Side-chain swaps in a nanobody against a Leptospira bacteriophage CI repressor

The starting design was a 120-residue nanobody that set all three of its CDR loops against a helix near the N-terminus of the target, a bacteriophage CI repressor protein from Leptospira. CDR3 also reached across to a later stretch of the target chain. All structures and binding effects described here were predicted by computer, and none was measured.

Target sequence: MEHDNTEIISEEIAERFTYALEYLKKNFGETQNSIASRMKIASSNLSRIANRKIPLTWPMAITFEYVTDVSAEWVFYGKADMFVDKKRGGNFTDDEIRFFTKIKKNAELFKIVKALSMTKSDKYELILNLVLNLNK

Starting nanobody: QVKLQQSGGGLVQPGGSLRLSCAASESVFDLAILGWYRQAPGNQRELVATIASERLINYADSVKGRFTISRDNAKNTVYLQMNNLEPGDTAVYYCNLKKFLLSGGKDEYWGQGTQVTVSS

Folding the sequences together gives this model.
């Protein structure tokens, strides 16, 4: 893929970069300060990129990828997986993540799923058939 | 499915103030980029402001110092406080919520739109 060495601030790049920073903080506890320290840059540079004060350059995106596993190609073009190593994404599809979020938000559904996780696996076919019949 | 319900807006004289609100149907603000966009007749929709966190806020140059974006995660609501309004601020204002997907795509949601009219 051709990588443009532009010094122009891109709204789309800044949005993906901002999202990545929040994702890393929320899901892995990685702060901008800790990431910047590992990248060997000033701690303010990440927020300045996210706030459209300076552009994200391709070399910076590659360094960010090396430190965080967030794909430089995703940040720049939005067409690759967000993480180069799917282990940080948990090896789940986006539909699976939406499903897990739905379960976490509904206390009664969470109780049911937790109870199912304690059920012997040889009962799963019976339980599934009951649920599917309720949806008829 | 996230639904965004907008409120606020209306007619105001130049120099006046308005506050727009946008409430989400679900608790989805913690990992999302929230924004306000506007569209005047005959123009493309343009960014007004975005917020990802209290430290990651962006404003269009035309509204800096006059508009303030904020959010209340407990109420699932994003706000736009608009001060010192000018006739050029006349537009339909839309709230927006973005979530980026691990597969590289995005989920994006728009509010229904709120008219803001600034005229003497």

Numbering runs sequentially along each chain, with no antibody scheme. Binder L31, I33, L56 and F100 covered the helix face from target E15 to Y23, flanked by salt bridges from binder D30 to target K26 and from binder K98 to target E15. Each mutant was made from the best design so far, called the parent. Swaps always name binder residues.

The first mutant combined S53Y, K99R, F100I and L102F. S53 had hydrogen-bonded to target E22, K99 had grazed target Y19, F100 had lain against target E15, R16, Y19 and W74, and L102 had nestled among target Y23, M82, F83, G89 and I97. It ranked far worse and was dropped. No reliable pose emerged, and no single swap could be blamed.

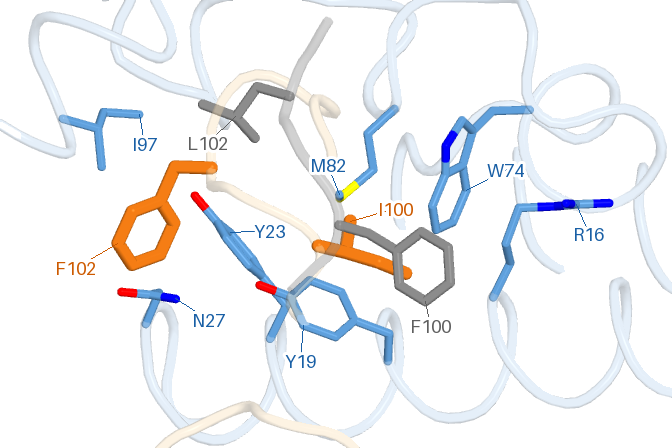
L102F and F100I overlaid on the parent's pose, with old side chains gray, new ones orange and target residues, including Y19, Y23 and W74, blue. Dashes in these pictures mark polar contacts in a single prediction; the text counts only contacts that most of the models share.

A52L enlarged a CDR2 alanine that had only just reached target T18 and E22. This was a predicted gain, and the mutant became the parent. Leucine rested on target T18, Y19 and E22, probably filling space that alanine had left open. Binder S53 lost its hydrogen bond to target E22, while binder N58 gained one to target E11.

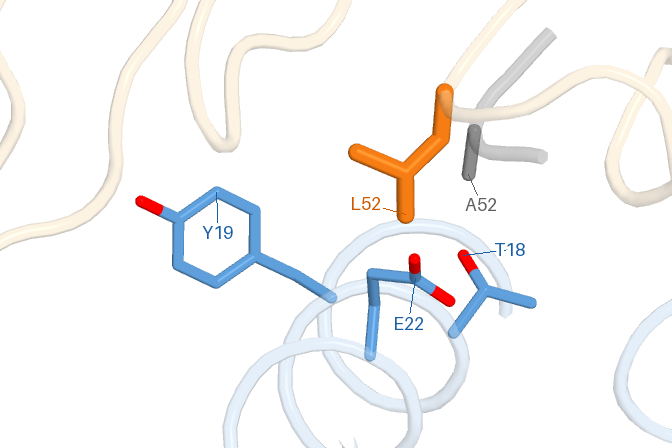
A52L beside target T18, Y19 and E22.

K99S shortened the CDR3 lysine at the edge of target Y19. The predicted loss was large, and lysine stayed. The mutant could not be placed with confidence. So slight a contact does not explain this, though K99 may have helped shape the loop.

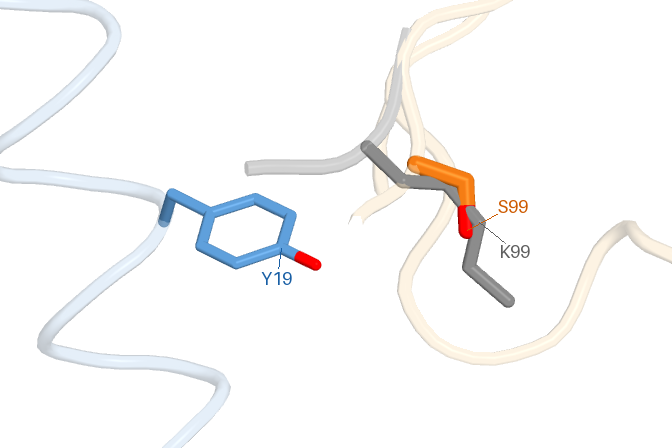
K99S overlaid on the parent's pose near target Y19.

F100Y added a hydroxyl to the ring lying against target R16, Y19 and W74. It was predicted to strengthen binding and was carried forward. Tyrosine kept those contacts and hydrogen-bonded to target E15, while the backbone of binder G104 gained a bond to target W74. The likely benefit was a new polar link at no cost in aromatic packing.

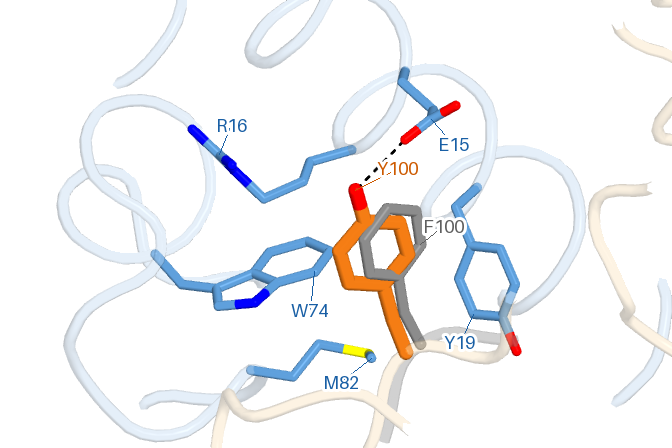
F100Y among target E15, R16, Y19 and W74.

L102W put a bulky ring where leucine had touched target Y23, M82, F83, G89 and I97. The mutant was inferior by the score and was set aside. Tryptophan kept the backbone bonds to target M82 and D94 but lost the packing against Y23 and M82, suggesting that it was too large to settle in the same place.

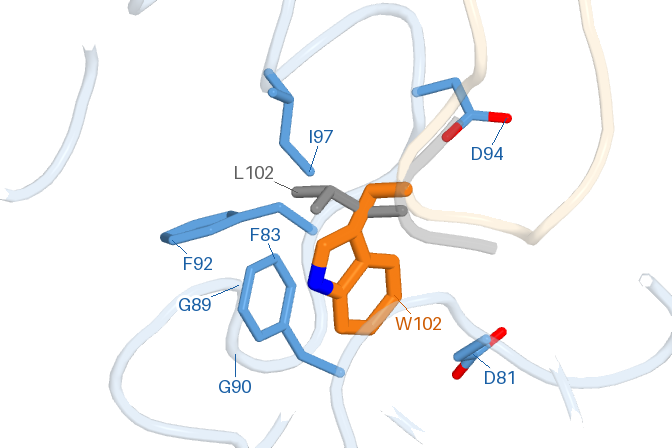
L102W near target F83, G89, D94 and I97.

L52N placed an amide where leucine had covered target T18, Y19 and E22. It ranked worse, so leucine remained. Asparagine hydrogen-bonded to target E22, and binder E54 gained a salt bridge to target K25, but these apparently did not repay the lost packing on target T18 and Y19.

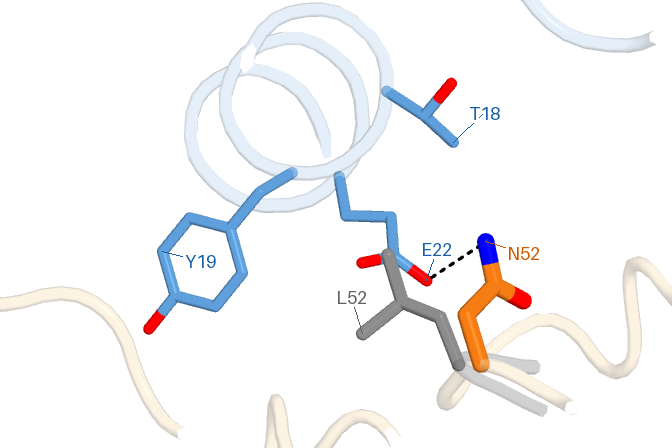
L52N beside target T18, Y19 and E22.

Y100K exchanged the ring held among target E15, R16, Y19 and W74 for a flexible, positive chain. This was predicted to be severely damaging and was not kept. No dependable pose was found. Possible attraction to target E15 seemed a poor substitute for a broad aromatic surface.

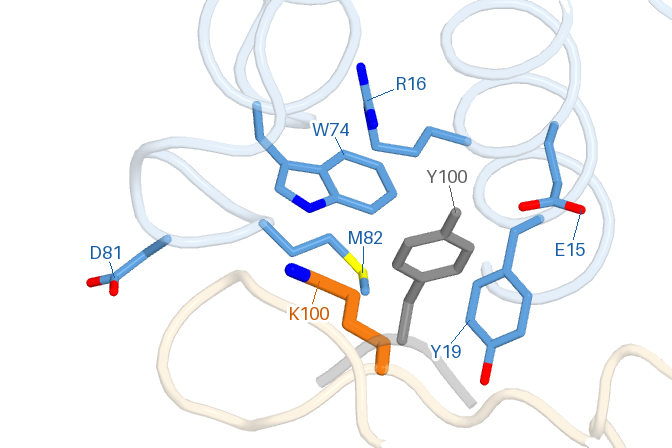
Y100K overlaid on the parent's pose among target E15, R16, Y19 and W74.

L56T, L102S, S103N and D107Q came together. L56 had touched target E22, L102 had occupied the site by target Y23 and M82, S103 had hydrogen-bonded to target D94, and D107 had paired with target R98. The set was predicted to be tolerated, with no gain, and the parent stood. T56 met target T18, S102 kept only the backbone bond to target M82, and the links to target D94 and R98 vanished. Those links appeared dispensable, unless another change compensated.

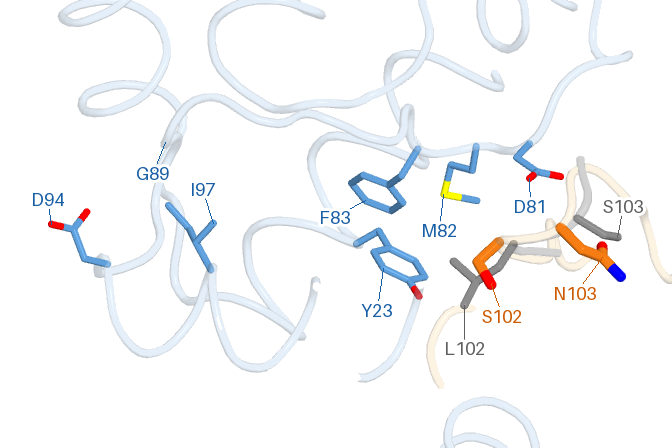
L102S and S103N near target Y23, D81, M82 and D94.

L101K introduced a positive charge where leucine had leaned on target D94. The ranking was about the same, and the parent was retained. Lysine only brushed target M82 and D94, forming no salt bridge, which suggested that this side chain contributed little.

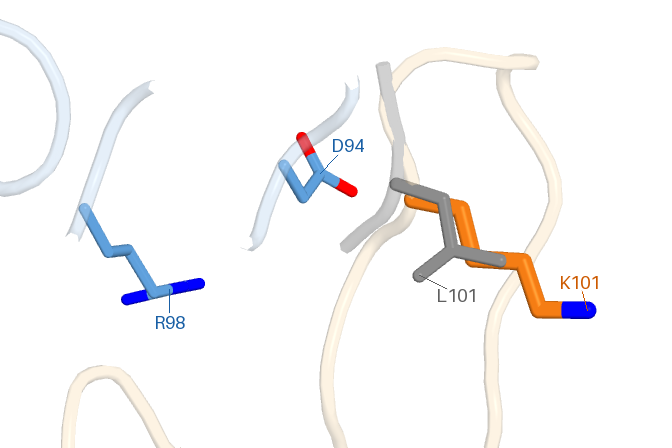
L101K near target D94 and R98.

S103E replaced the serine that had hydrogen-bonded to target D94. A large predicted loss followed, and the swap was discarded. Glutamate lay against target I97, the pose shifted, and backbone bonds from binder Y100 to target Y19 and binder G104 to target W74 broke. Since the bonds to target D94 had been lost harmlessly before, the wider displacement was the likelier cause.

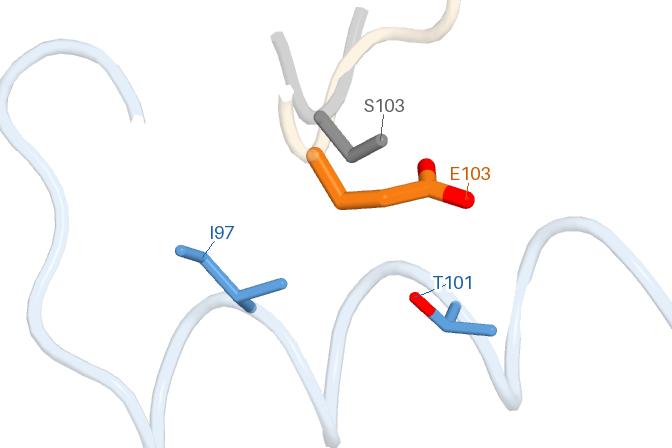
S103E near target I97 and T101, with the old binder overlaid on the new pose.

Another mutant carried R55E, L56F, I57T and L102T. R55 had skimmed target N51, L56 had touched target E22, I57 had lacked a steady partner, and L102 had sat among target Y23, M82, F83, G89 and I97. It was superior by the score, and all four swaps entered the parent. E55 formed a salt bridge with target K25 and a hydrogen bond with target Q32, while F56 spread over target T18, L21, E22 and A50. T57 remained unengaged. T102 kept the backbone bond to target M82 and added a hydrogen bond to the backbone of target G89. Charge pairing, broader packing and the new bond may each have helped, but none was tested alone.

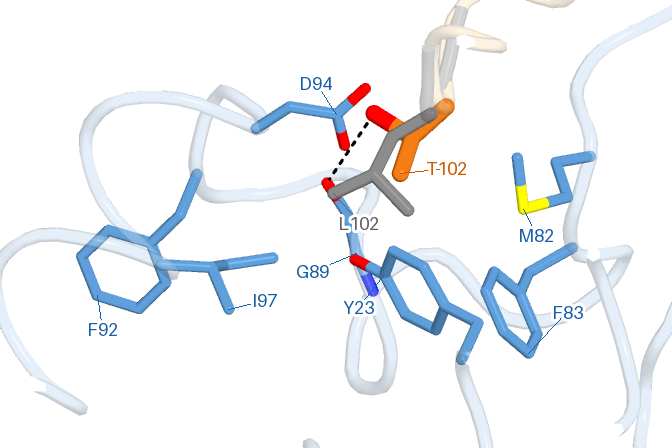
L102T among target Y23, M82, F83 and G89.

S53D, N58F, L101Y and G104N were tried as a group. N58 had hydrogen-bonded to target E11 and touched target R52, while the other three had made only glancing contacts. The mutant ranked far worse and was dropped. D53 paired with target K26 but sat close to the negative target E22, and F58 lost the hydrogen bond to target E11. Y101 hardly met the target, and N104 pressed on target A80. Repulsion, the lost bond or a less flexible loop could each have contributed.

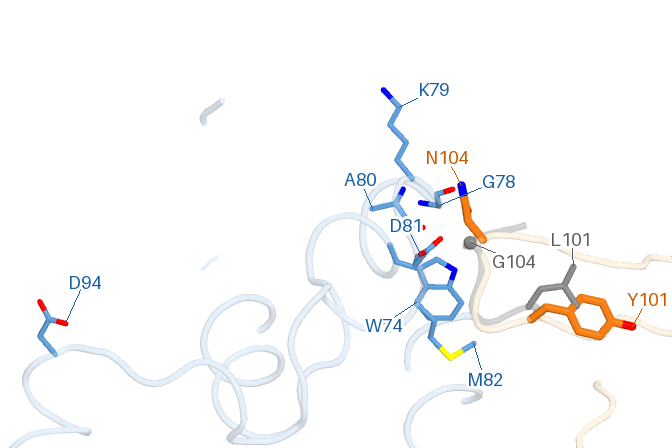
G104N and L101Y near target W74, A80, M82 and D94.

L31M altered the CDR1 leucine lying across target Y19, E22, Y23 and K26. Predicted binding was essentially unchanged, and leucine stayed. Methionine reproduced the contacts, as seemed reasonable for a nonpolar chain of similar size.

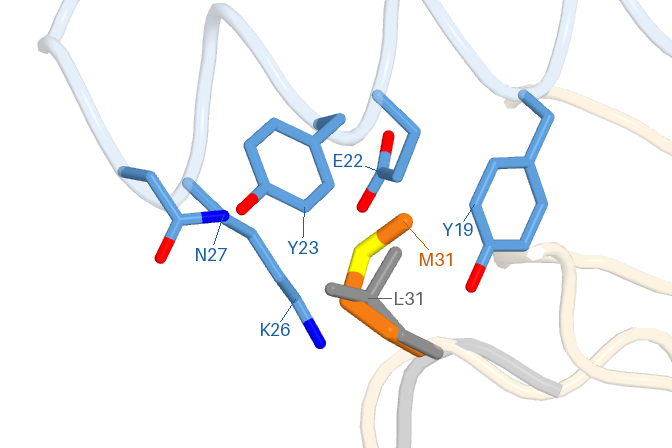
L31M against target Y19, E22, Y23 and K26.

L31W, L52T, F56L and T102N changed three residues packed around target E22, along with the threonine bonded to target G89. Together they were predicted to weaken binding greatly, and none was kept. W31 lacked leucine's backbone bond to target Y19, T52 held only target E22, and L56 made only faint contacts, although N102 hydrogen-bonded to target Y23. Binder D30 and E55 also lost their salt bridges. Poorer coverage of the helix was a plausible cause.

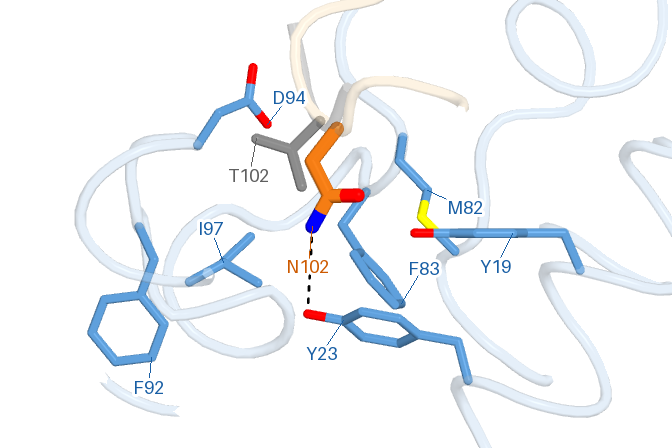
T102N near target Y23, M82 and D94.

L31R, L52N, K99D and T102K replaced two leucines resting on target Y19 and E22, the lysine beside target Y19, and the threonine against target Y23 and G89. The result was far inferior by the score, leaving the parent in place. There was no trustworthy pose to interpret, though L52N and a different swap at binder K99 had each been harmful alone.

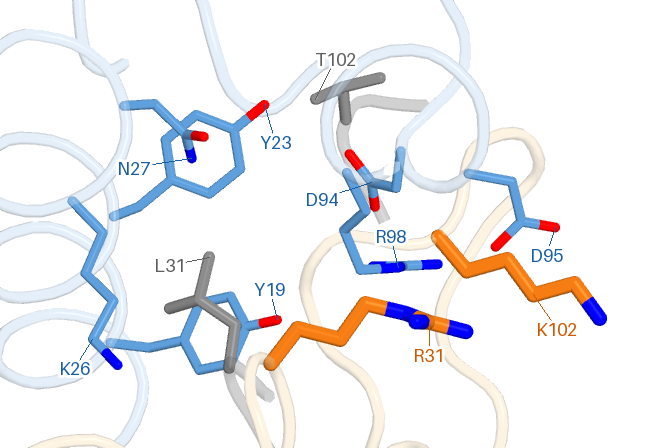
T102K and L31R overlaid on the parent's pose near target Y19, Y23, K26 and D94.

S103D changed a serine that by then only skirted target A80 and D81. It was predicted to be tolerated but brought no gain and was not adopted. Aspartate made the same light contacts, so negative charge here did not appear harmful in itself, at least in this parent.

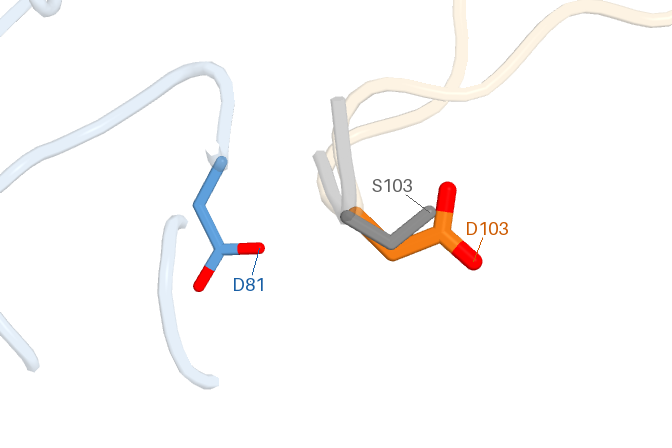
S103D beside target D81.

Y100N substituted a small amide for the tyrosine that had bonded to target E15 and lain against target R16, Y19 and W74. It ranked far worse, and tyrosine was retained. Asparagine scarcely reached target Y19. Binder L101 picked up contacts with target Y19 and W74, but apparently could not replace the ring.

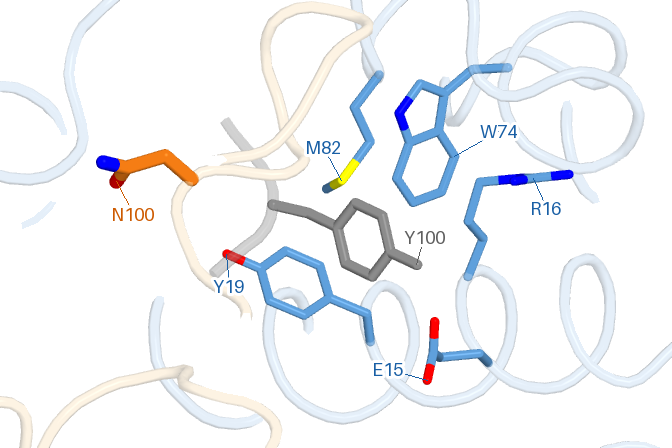
Y100N among target E15, R16, Y19 and W74.

L52N, F56L, T102L and S103E were combined. L52 and F56 had covered target T18 and E22, T102 had bonded to target G89, and S103 had lain loosely by target A80 and D81. This was a predicted loss, and the parent stood. N52 made little contact, L56 held only target A50, and binder E54 took over from E55 in pairing with target K25. L102 regained packing on target M82 and F83, while E103 stayed peripheral. Thinner CDR2 packing was a likely cause, consistent with L52N alone.

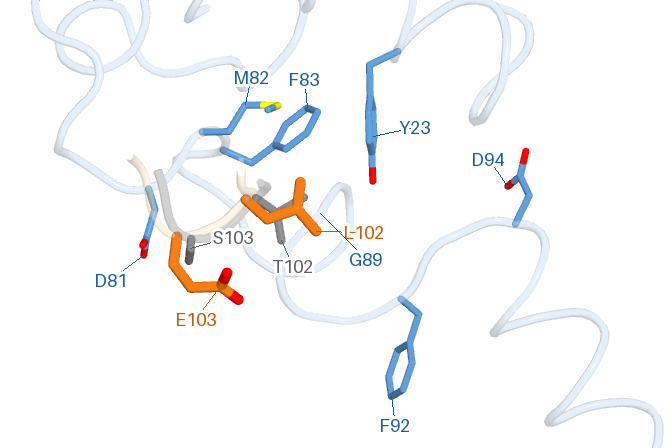
T102L and S103E near target Y23, D81, M82 and F83.

The best design overall carried A52L, R55E, L56F, I57T, F100Y and L102T. It ranked far better than the start, and its interface was predicted with confidence.

Final nanobody: QVKLQQSGGGLVQPGGSLRLSCAASESVFDLAILGWYRQAPGNQRELVATILSEEFTNYADSVKGRFTISRDNAKNTVYLQMNNLEPGDTAVYYCNLKKYLTSGGKDEYWGQGTQVTVSS

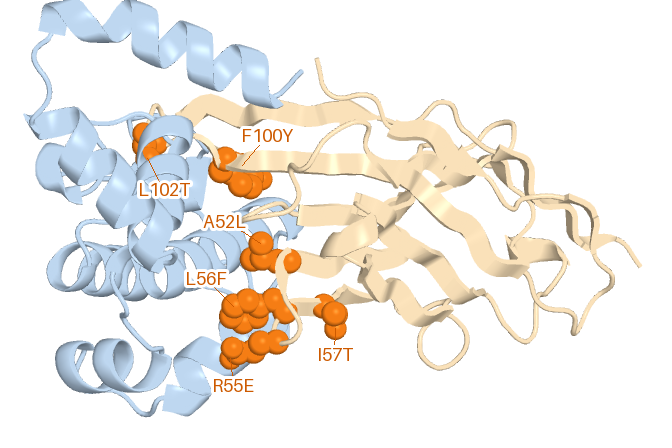
The final complex, with the target pale blue, the binder pale orange and side chains that differ from the start as orange spheres.

The predictions favored a binder that covered the target helix from E15 to K26 with nonpolar and aromatic side chains. The clearest preferences were an aromatic ring at binder position 100, best a tyrosine reaching target E15, and leucine at binder position 52. Leucine or methionine suited position 31, while the support for F56 came only from combined swaps. Around this core, binder D30, E55 and K98 paired with target K26, K25 and E15, and binder N58 bonded to target E11. Binder position 102 accepted leucine or, in combinations, serine or threonine, each keeping the backbone bond to target M82. The predictions argued against removing the ring at 100, placing small polar residues at 52, putting tryptophan at 102 or glutamate at 103, and replacing K99, which mattered despite hardly touching the target.